# Substitutions in a minibinder against a Bacillales TehB-like protein

The starting design was a 93-residue minibinder built from helices and β-strands, for which modelling found no reliable placement on the target. The target was a tellurite resistance methyltransferase TehB-like domain-containing protein from Bacillales, possibly represented here by a single domain.

Target sequence: MKEKQKWNAKYEERLKEITMPIPNQRLTGMEPYLMSGGTALDIACGLGGNSYYLARLGYKVRGIDISDKAIQYVEEQAARNKLNIQAEVRDLTEVGSFQFKANFFDLVVVAYYLDRRLFPSIHHWVKVGGYVFMDTYYHSPKLESQRVSNDFLLQSNELLREFRDWKVLSYEEDERSGRQMIFCEKTK

Starting binder sequence: MSKEEIEEKFAGGPGAVLYVKKIGGLTLYLHRQKDGYRLMFDYYDKETGKQPFVMTIDVNQLLSKEEVEELKEFGREIFKKLYKFLKKLEKKK

Structure prediction before any mutation:
Amino acid sequence: MKEKQKWNAKYEERLKEITMPIPNQRLTGMEPYLMSGGTALDIACGLGGNSYYLARLGYKVRGIDISDKAIQYVEEQAARNKLNIQAEVRDLTEVGSFQFKANFFDLVVVAYYLDRRLFPSIHHWVKVGGYVFMDTYYHSPKLESQRVSNDFLLQSNELLREFRDWKVLSYEEDERSGRQMIFCEKTK
Amino acid sequence: MSKEEIEEKFAGGPGAVLYVKKIGGLTLYLHRQKDGYRLMFDYYDKETGKQPFVMTIDVNQLLSKEEVEELKEFGREIFKKLYKFLKKLEKKK
């Protein structure tokens, strides 16, 4: 469990300094689409910023992360603030270690995380009419970053190609931050 | 608020998908970026799972509504030529 221990150590350090986790700002920018609520999956939820935001909008949130330290924090905050969040420790490096029903979620969120092996599962889990939001790192022509391993780098326009059969509602590449973002709706 | 009303609210703003045209494996997107626009032409070959080509044109300045419509028309003209060429290649095989 080297990956679990790595993330536990990272979140233990973050918890010493963090006063309040905040949601991804590109996700909050999609808020008009999110007002209908429903069920949401927050993959690699970390300390829960996106999960808290979605729960406050009225979603029933499932949060998953490999770090039991992060999940413990999320569960404590959900109980304290009476937020509808079910947080679970899952090994995201083993795709078969967790499963959800087909067409179950109204929204799947993946922020600052990439495992291409999850793409088929994400396609499967989202309801027709439901959404995917992804915002993660890509290979930007303006960056020679060594802070994110190449295994976690999208190619330019990769999310647009991956979700080509969906209705793409928002798409951005920010070359300066090295982030690629998509928001899209499953149509069939 | 209806999905159509939401889409109109995002029209022309950063992140908006302003236009989509798709025939077979060939897709044209026009995207609003933070400080400009991107035309993207993508050909996806379902048989091989590969993208034989992708072409992008970045306009790195804001445009008027009329100029955005001109950019759409330019994209449509390129799409026609690409589609005709790709169909010609398919007939050879």

No binder was made or assayed; all structures and binding effects were computed. Each trial was compared with its parent sequence, the best design up to that point. Target residues are identified as such, and all others belong to the binder.

## Trial 1: H31M

H31M replaced a histidine in strand 2 whose contacts could not be assigned. With this substitution, the complex was predicted to be far more stable, and the variant became the parent sequence. M31 rested against target L160 and Y171, suggesting that this patch preferred a nonpolar partner.

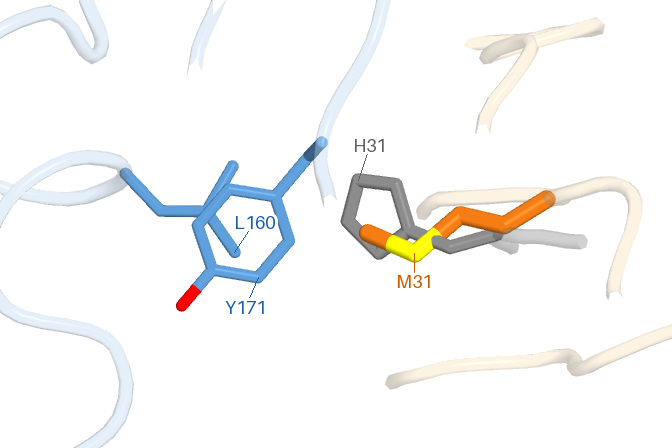
H31M beside target L160 and Y171, with the old side chain in gray, the new one in orange and target residues in blue. The close-ups each come from a single predicted structure, whose polar contacts are dashed; the discussion ignores those that don't recur across predictions.

## Trial 2: V20Q and M31I

V20Q changed a strand 1 residue with no persistent contact, and M31I changed the partner of target L160 and Y171. Their predicted effect was to strengthen binding, and both were carried forward. Q20 lay against target K167 and V168 and hydrogen-bonded to the target backbone at W166 and V168, while I31 only grazed its patch. The amide may have helped by satisfying backbone groups that valine could not, although neither substitution was tried alone.

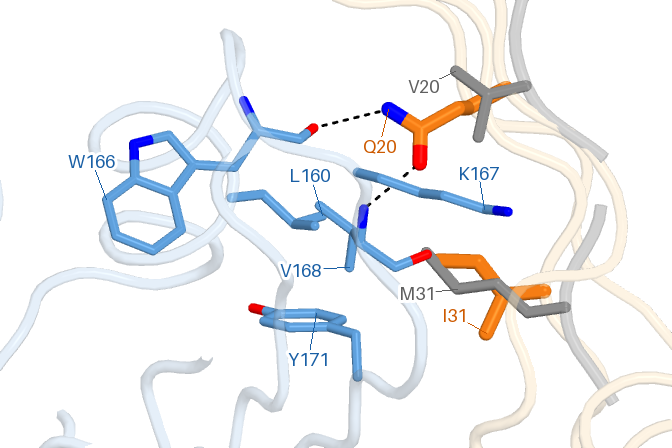
V20Q and M31I with target L160, W166, K167, V168 and Y171.

## Trial 3: K3R and A16L

K3R altered a helix 1 salt bridge to target E185, and A16L enlarged a loop residue skimming target L169 and S170. Carrying both, the binder was greatly impaired in predicted binding. R3 kept the bridge and reached target Y33 and Y131, but approached the positive target K167. E7 lost its salt bridge to that lysine and its packing on target Y33 and L169, so the larger residues may have displaced it.

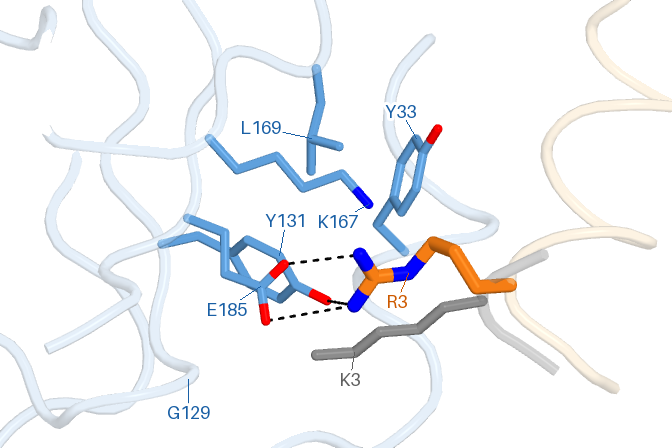
K3R with target Y33, Y131, K167 and E185.

## Trial 4: K3E, I6K, Y29A and Y44M

Before these substitutions, K3 paired with target E185, I6 touched target P32 and Y33, Y29 covered target L160 and V168, and Y44 met target R161 and R164. With all four changed, the complex was predicted to be far less stable and had no reliable geometry. Charge repulsion at position 3 and lost nonpolar packing were plausible but inseparable causes.

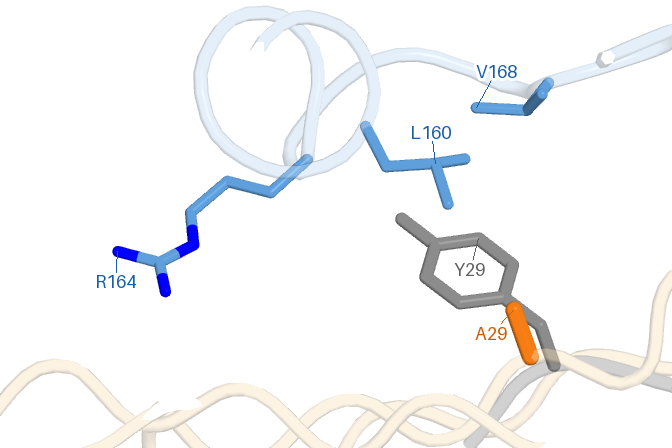
Y29A with target L160, R164 and V168.

## Trial 5: L26Y and Y29Q

Both substitutions fell in strand 2, where L26 brushed target R164 and Y29 covered target L160 and V168. Their computed effect was to weaken binding greatly, leaving the binder's placement uncertain. Loss of the ring at position 29 may have contributed, as in trial 4.

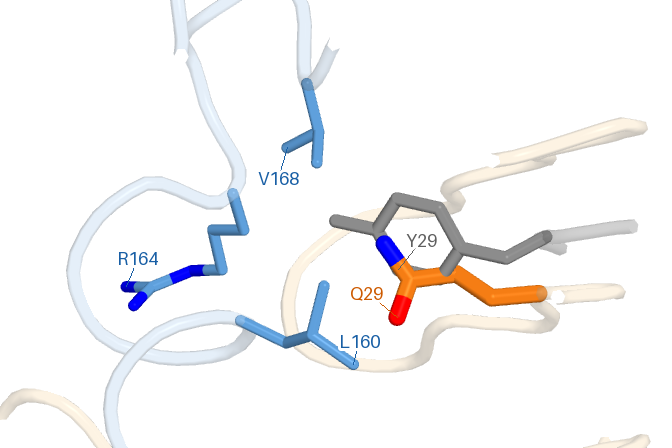
Y29Q with target L160, R164 and V168.

## Trial 6: I6L

I6L moved the branch point of a helix 1 side chain resting on target P32 and Y33. Relative to the parent sequence, the binder was impaired in predicted binding. L6 kept both partners, so its contacts did not explain the loss, although E7 now lay near the like-charged target E185.

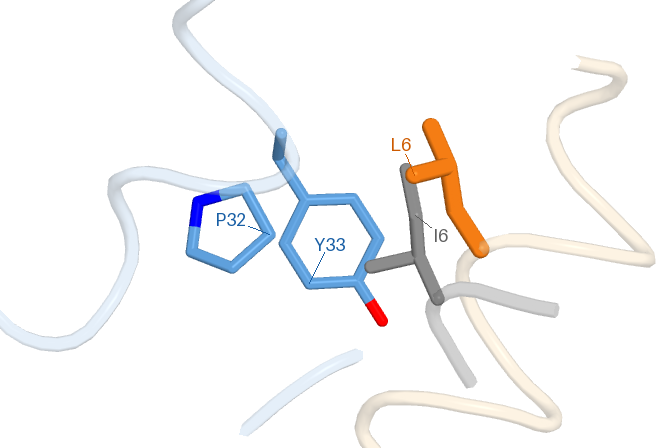
I6L with target P32 and Y33.

## Trial 7: F10K and G25N

F10K removed a helix 1 ring from target M30, P32 and Y33, while G25N changed a loop residue whose backbone hydrogen-bonded to target R164. The resulting complex was predicted to be less stable. N25 kept that bond and K10 still touched target P32 and Y33, but I6 lost its packing and K3 its salt bridge. A charge on this largely nonpolar patch may have unseated the helix.

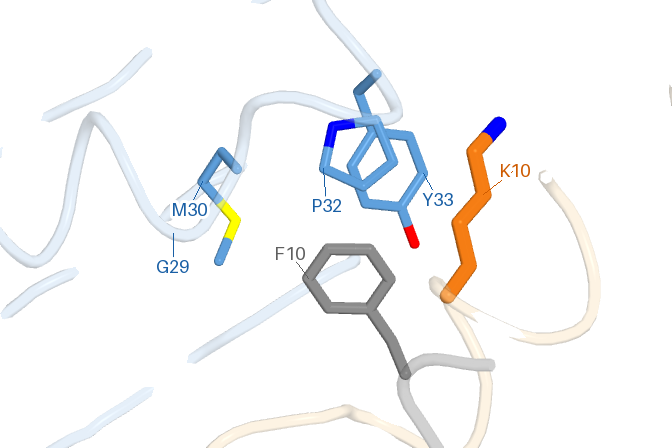
F10K with target G29, M30, P32 and Y33.

## Trial 8: E7D, G15F, Q20L and I31R

In the parent sequence, E7 paired with target K167, G15 and Q20 hydrogen-bonded to the target backbone, and I31 grazed target L160 and Y171. The predicted effect of the four substitutions was to weaken binding greatly. No dependable pose remained. Removing the Q20 amide and placing a charge beside target L160 were among the possible causes.

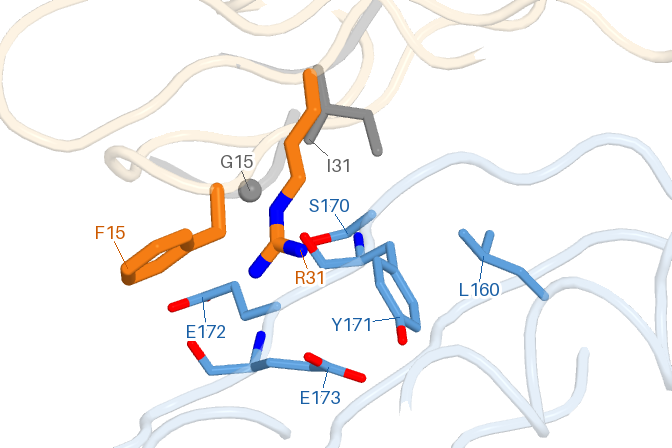
G15F and I31R laid onto the parent's pose, with target L160, S170, Y171 and E172.

## Trial 9: G15K, Q20M, M40Y and Q51D

These substitutions affected the backbone partners G15 and Q20, the strand 3 residue M40 on target N157 and L160, and the loop residue Q51, hydrogen-bonded to target R161. Carrying them, the binder was impaired in modelled binding. Y40 kept its neighbours, and K15 and D51 formed salt bridges to target E172 and R164, respectively. However, the binder shifted, M20 disengaged, and V17 lost its backbone pairing with target L169. These losses apparently outweighed the new bridges.

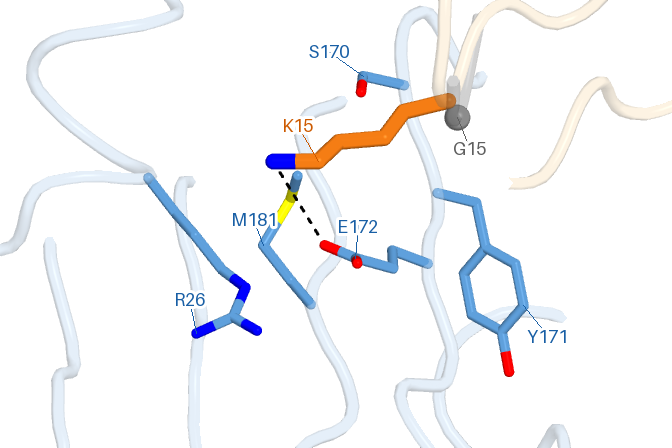
G15K with target R26, S170, Y171 and E172.

## Trial 10: I6L and P14N

I6L, facing target P32 and Y33, was combined with P14N, at a loop proline that just reached target E172. The complex was predicted to be about as stable as before, and the parent sequence was retained. L6 kept its packing, and N14 lightly touched target S170 and E172. The contacts did not explain why the pair fared better than I6L alone.

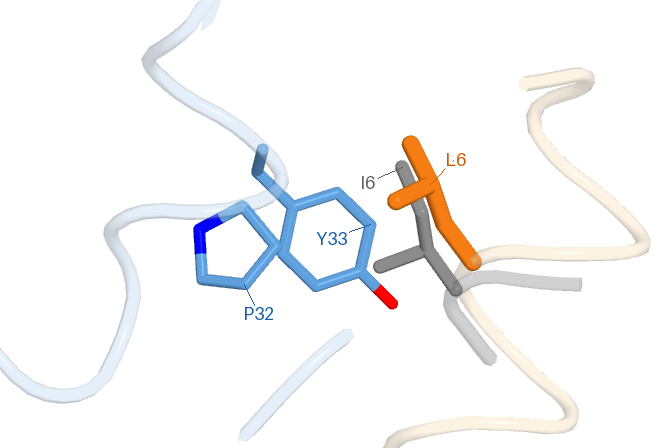
I6L beside target P32 and Y33.

## Trial 11: A16V and G24P

A16V enlarged the residue skimming target L169 and S170, and G24P replaced a loop glycine whose backbone hydrogen-bonded to target R164. Their predicted effect was to weaken binding greatly. V16 gained no partners, P24 lost the bond, and E7 lost its packing. Proline may have distorted the loop, though added bulk at position 16 had also accompanied E7's losses in trial 3.

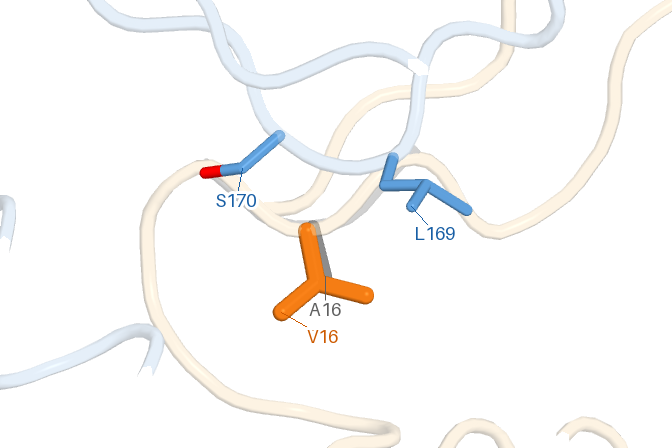
A16V with target L169 and S170.

## Trial 12: P14Y and G15R

These substitutions replaced P14, at the edge of target E172, and G15, paired backbone to backbone with target Y171. Carrying both, the binder was greatly impaired in predicted binding. Yet the pairing survived, and target E172 gained a hydrogen bond from Y14 and a salt bridge from R15. Repulsion between R15 and target R26, or loss of a loop shape favored by proline and glycine, may have cost more.

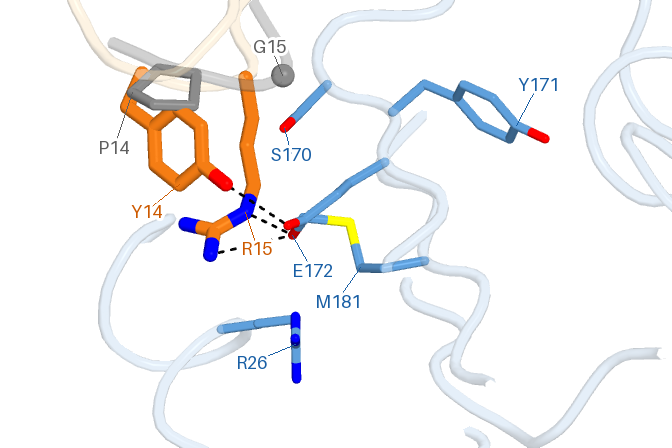
P14Y and G15R with target R26, Y171 and E172.

## Trial 13: V17I, Q20M, G24A and Y29L

In the parent sequence, the loop residue V17 lay along target V168 to S170, Q20 bonded to the target backbone, G24 bonded to target R164, and Y29 covered target L160 and V168. With these substitutions, the complex was predicted to be far less stable. I17 lost its backbone pairing, M20 and A24 made no lasting contact, and L29 retained only target L160. The binder's hold on the target strand had probably loosened at several points.

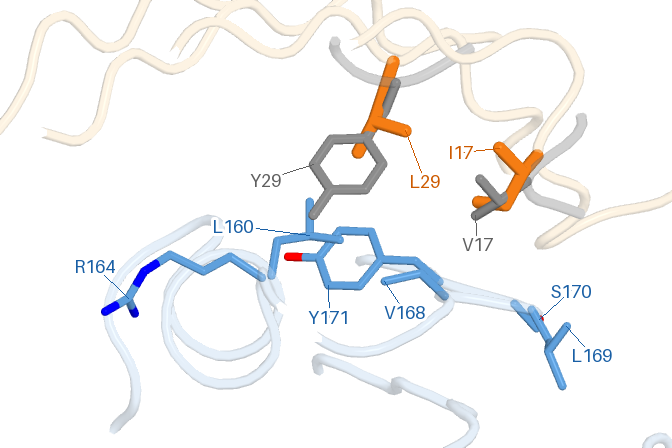
V17I and Y29L with target L160, V168, L169 and S170.

## Trial 14: F10L

F10L exchanged the ring on target M30, P32 and Y33 for a smaller nonpolar side chain. Its predicted effect was to strengthen binding, and it entered the parent sequence. L10 touched only target P32 and Y33, while K3 gained packing on target E185. The contacts did not clearly explain the gain, but an aromatic ring appeared dispensable here.

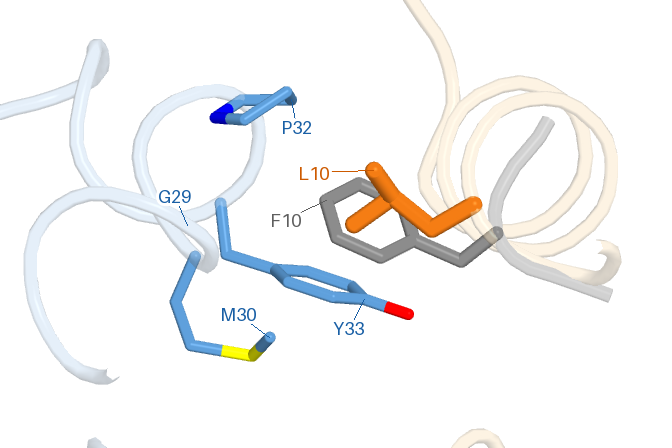
F10L with target G29, M30, P32 and Y33.

## Trial 15: L10F, G13K, G25K and Q51S

L10F restored the ring beside target P32 and Y33, G13K and G25K replaced loop glycines then lacking stable contacts, and Q51S shortened a partner of target R161. Carrying all four, the binder was improved in predicted binding and became the parent sequence. F10 regained target M30, K13 grazed target G29, and the K25 backbone bonded to target R164. S51 kept the hydrogen bond to target R161, which gained a salt bridge from D42 and packing from Y44. Serine may have made room for them, but no substitution could be credited individually.

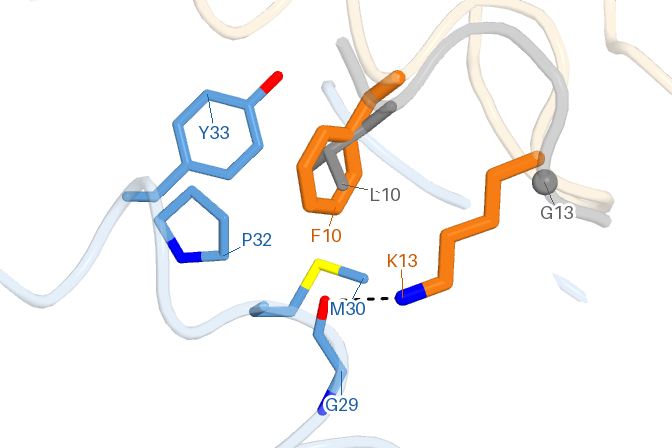
L10F and G13K with target G29, M30, P32 and Y33.

## Trial 16: K22R and K92R

K22R changed a strand 1 lysine that paired with target D165 and lay against target R164; K92R changed a helix 2 lysine without a regular partner. The complex was predicted to be about as stable as before, and neither substitution was kept. R22 reproduced the lysine's contacts and R92 remained unengaged, consistent with two conservative changes.

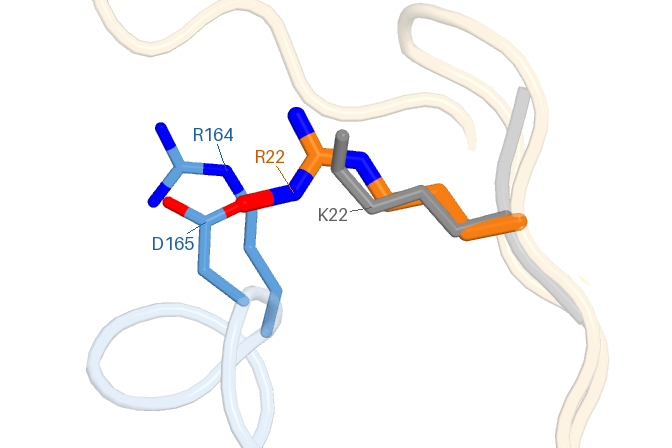
K22R with target R164 and D165.

## Trial 17: K22R

K22R was made alone, at the lysine beside target R164 and D165. It left predicted binding essentially as it was and was not carried forward. The salt bridge persisted, suggesting that either positive residue served, although G24 and K25 lost their backbone bonds to target R164, as in trial 16.

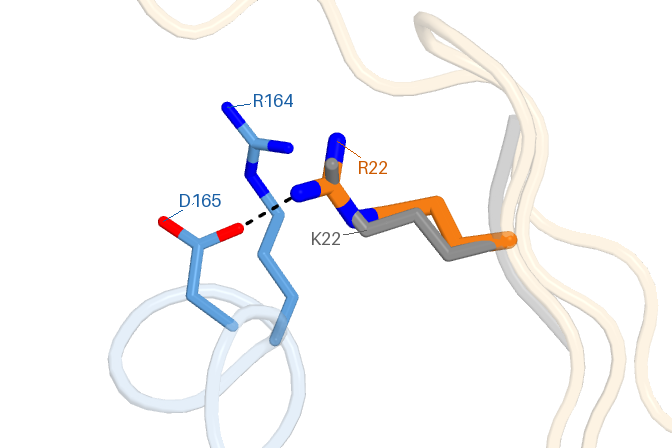
K22R beside target R164 and D165.

## Trial 18: G15M and V17L

G15M and V17L enlarged the residues paired with the target backbone at Y171 and L169, respectively. Carrying both, the binder was greatly impaired in predicted binding and could not be placed reliably. The larger side chains may have hindered the close approach that backbone pairing requires.

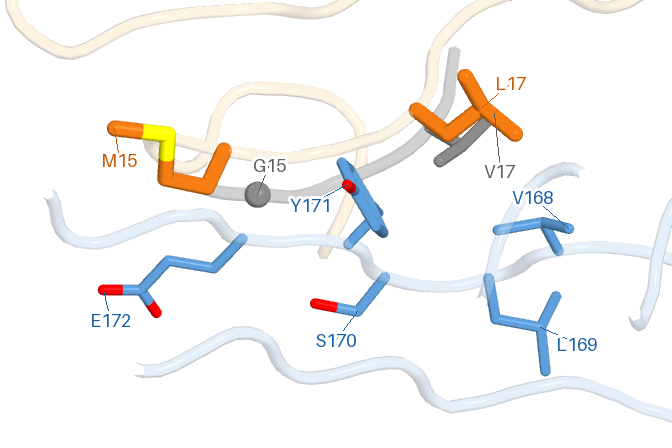
G15M and V17L with target V168 to E172.

## The best design and what the predictions favored

The best design came from trial 15. It differed from the start by G13K, V20Q, G25K, H31I and Q51S, and had far better predicted binding and a confidently modelled interface.

Final binder sequence: MSKEEIEEKFAGKPGAVLYQKKIGKLTLYLIRQKDGYRLMFDYYDKETGKSPFVMTIDVNQLLSKEEVEELKEFGREIFKKLYKFLKKLEKKK

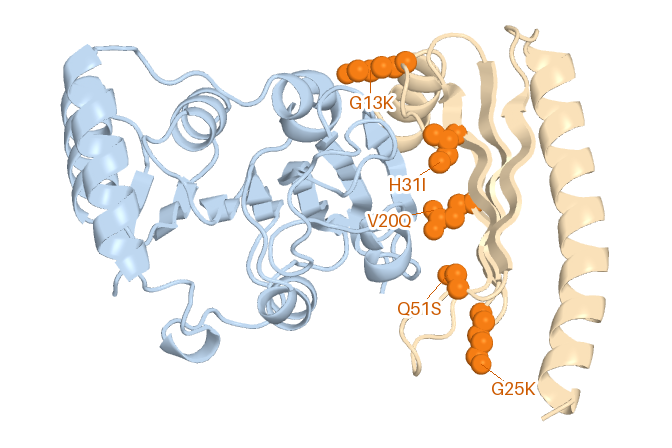
The final complex, with the target in pale blue, the binder in pale orange and side chains that differ from the start as orange spheres.

The predictions favored a binder that hydrogen-bonded along the target backbone from W166 to Y171, using the main chain of G15 and V17 and the amide of Q20. Alongside, Y29, a nonpolar residue at position 31 and M40 covered the surface around target L160. On helix 1, isoleucine at 6 and phenylalanine or leucine at 10 suited target P32 and Y33. Complementary charges surrounded these contacts: K3, E7, lysine or arginine at 22, and D42 paired with target E185, K167, D165 and R161, respectively.

The predictions disfavored variants that enlarged positions 15 to 17, replaced Q20, G24 or Y29, or put charges at 6, 10 or 31, although these substitutions were all assessed in combinations. Preserving backbone pairing and nonpolar packing appeared to matter more than adding salt bridges.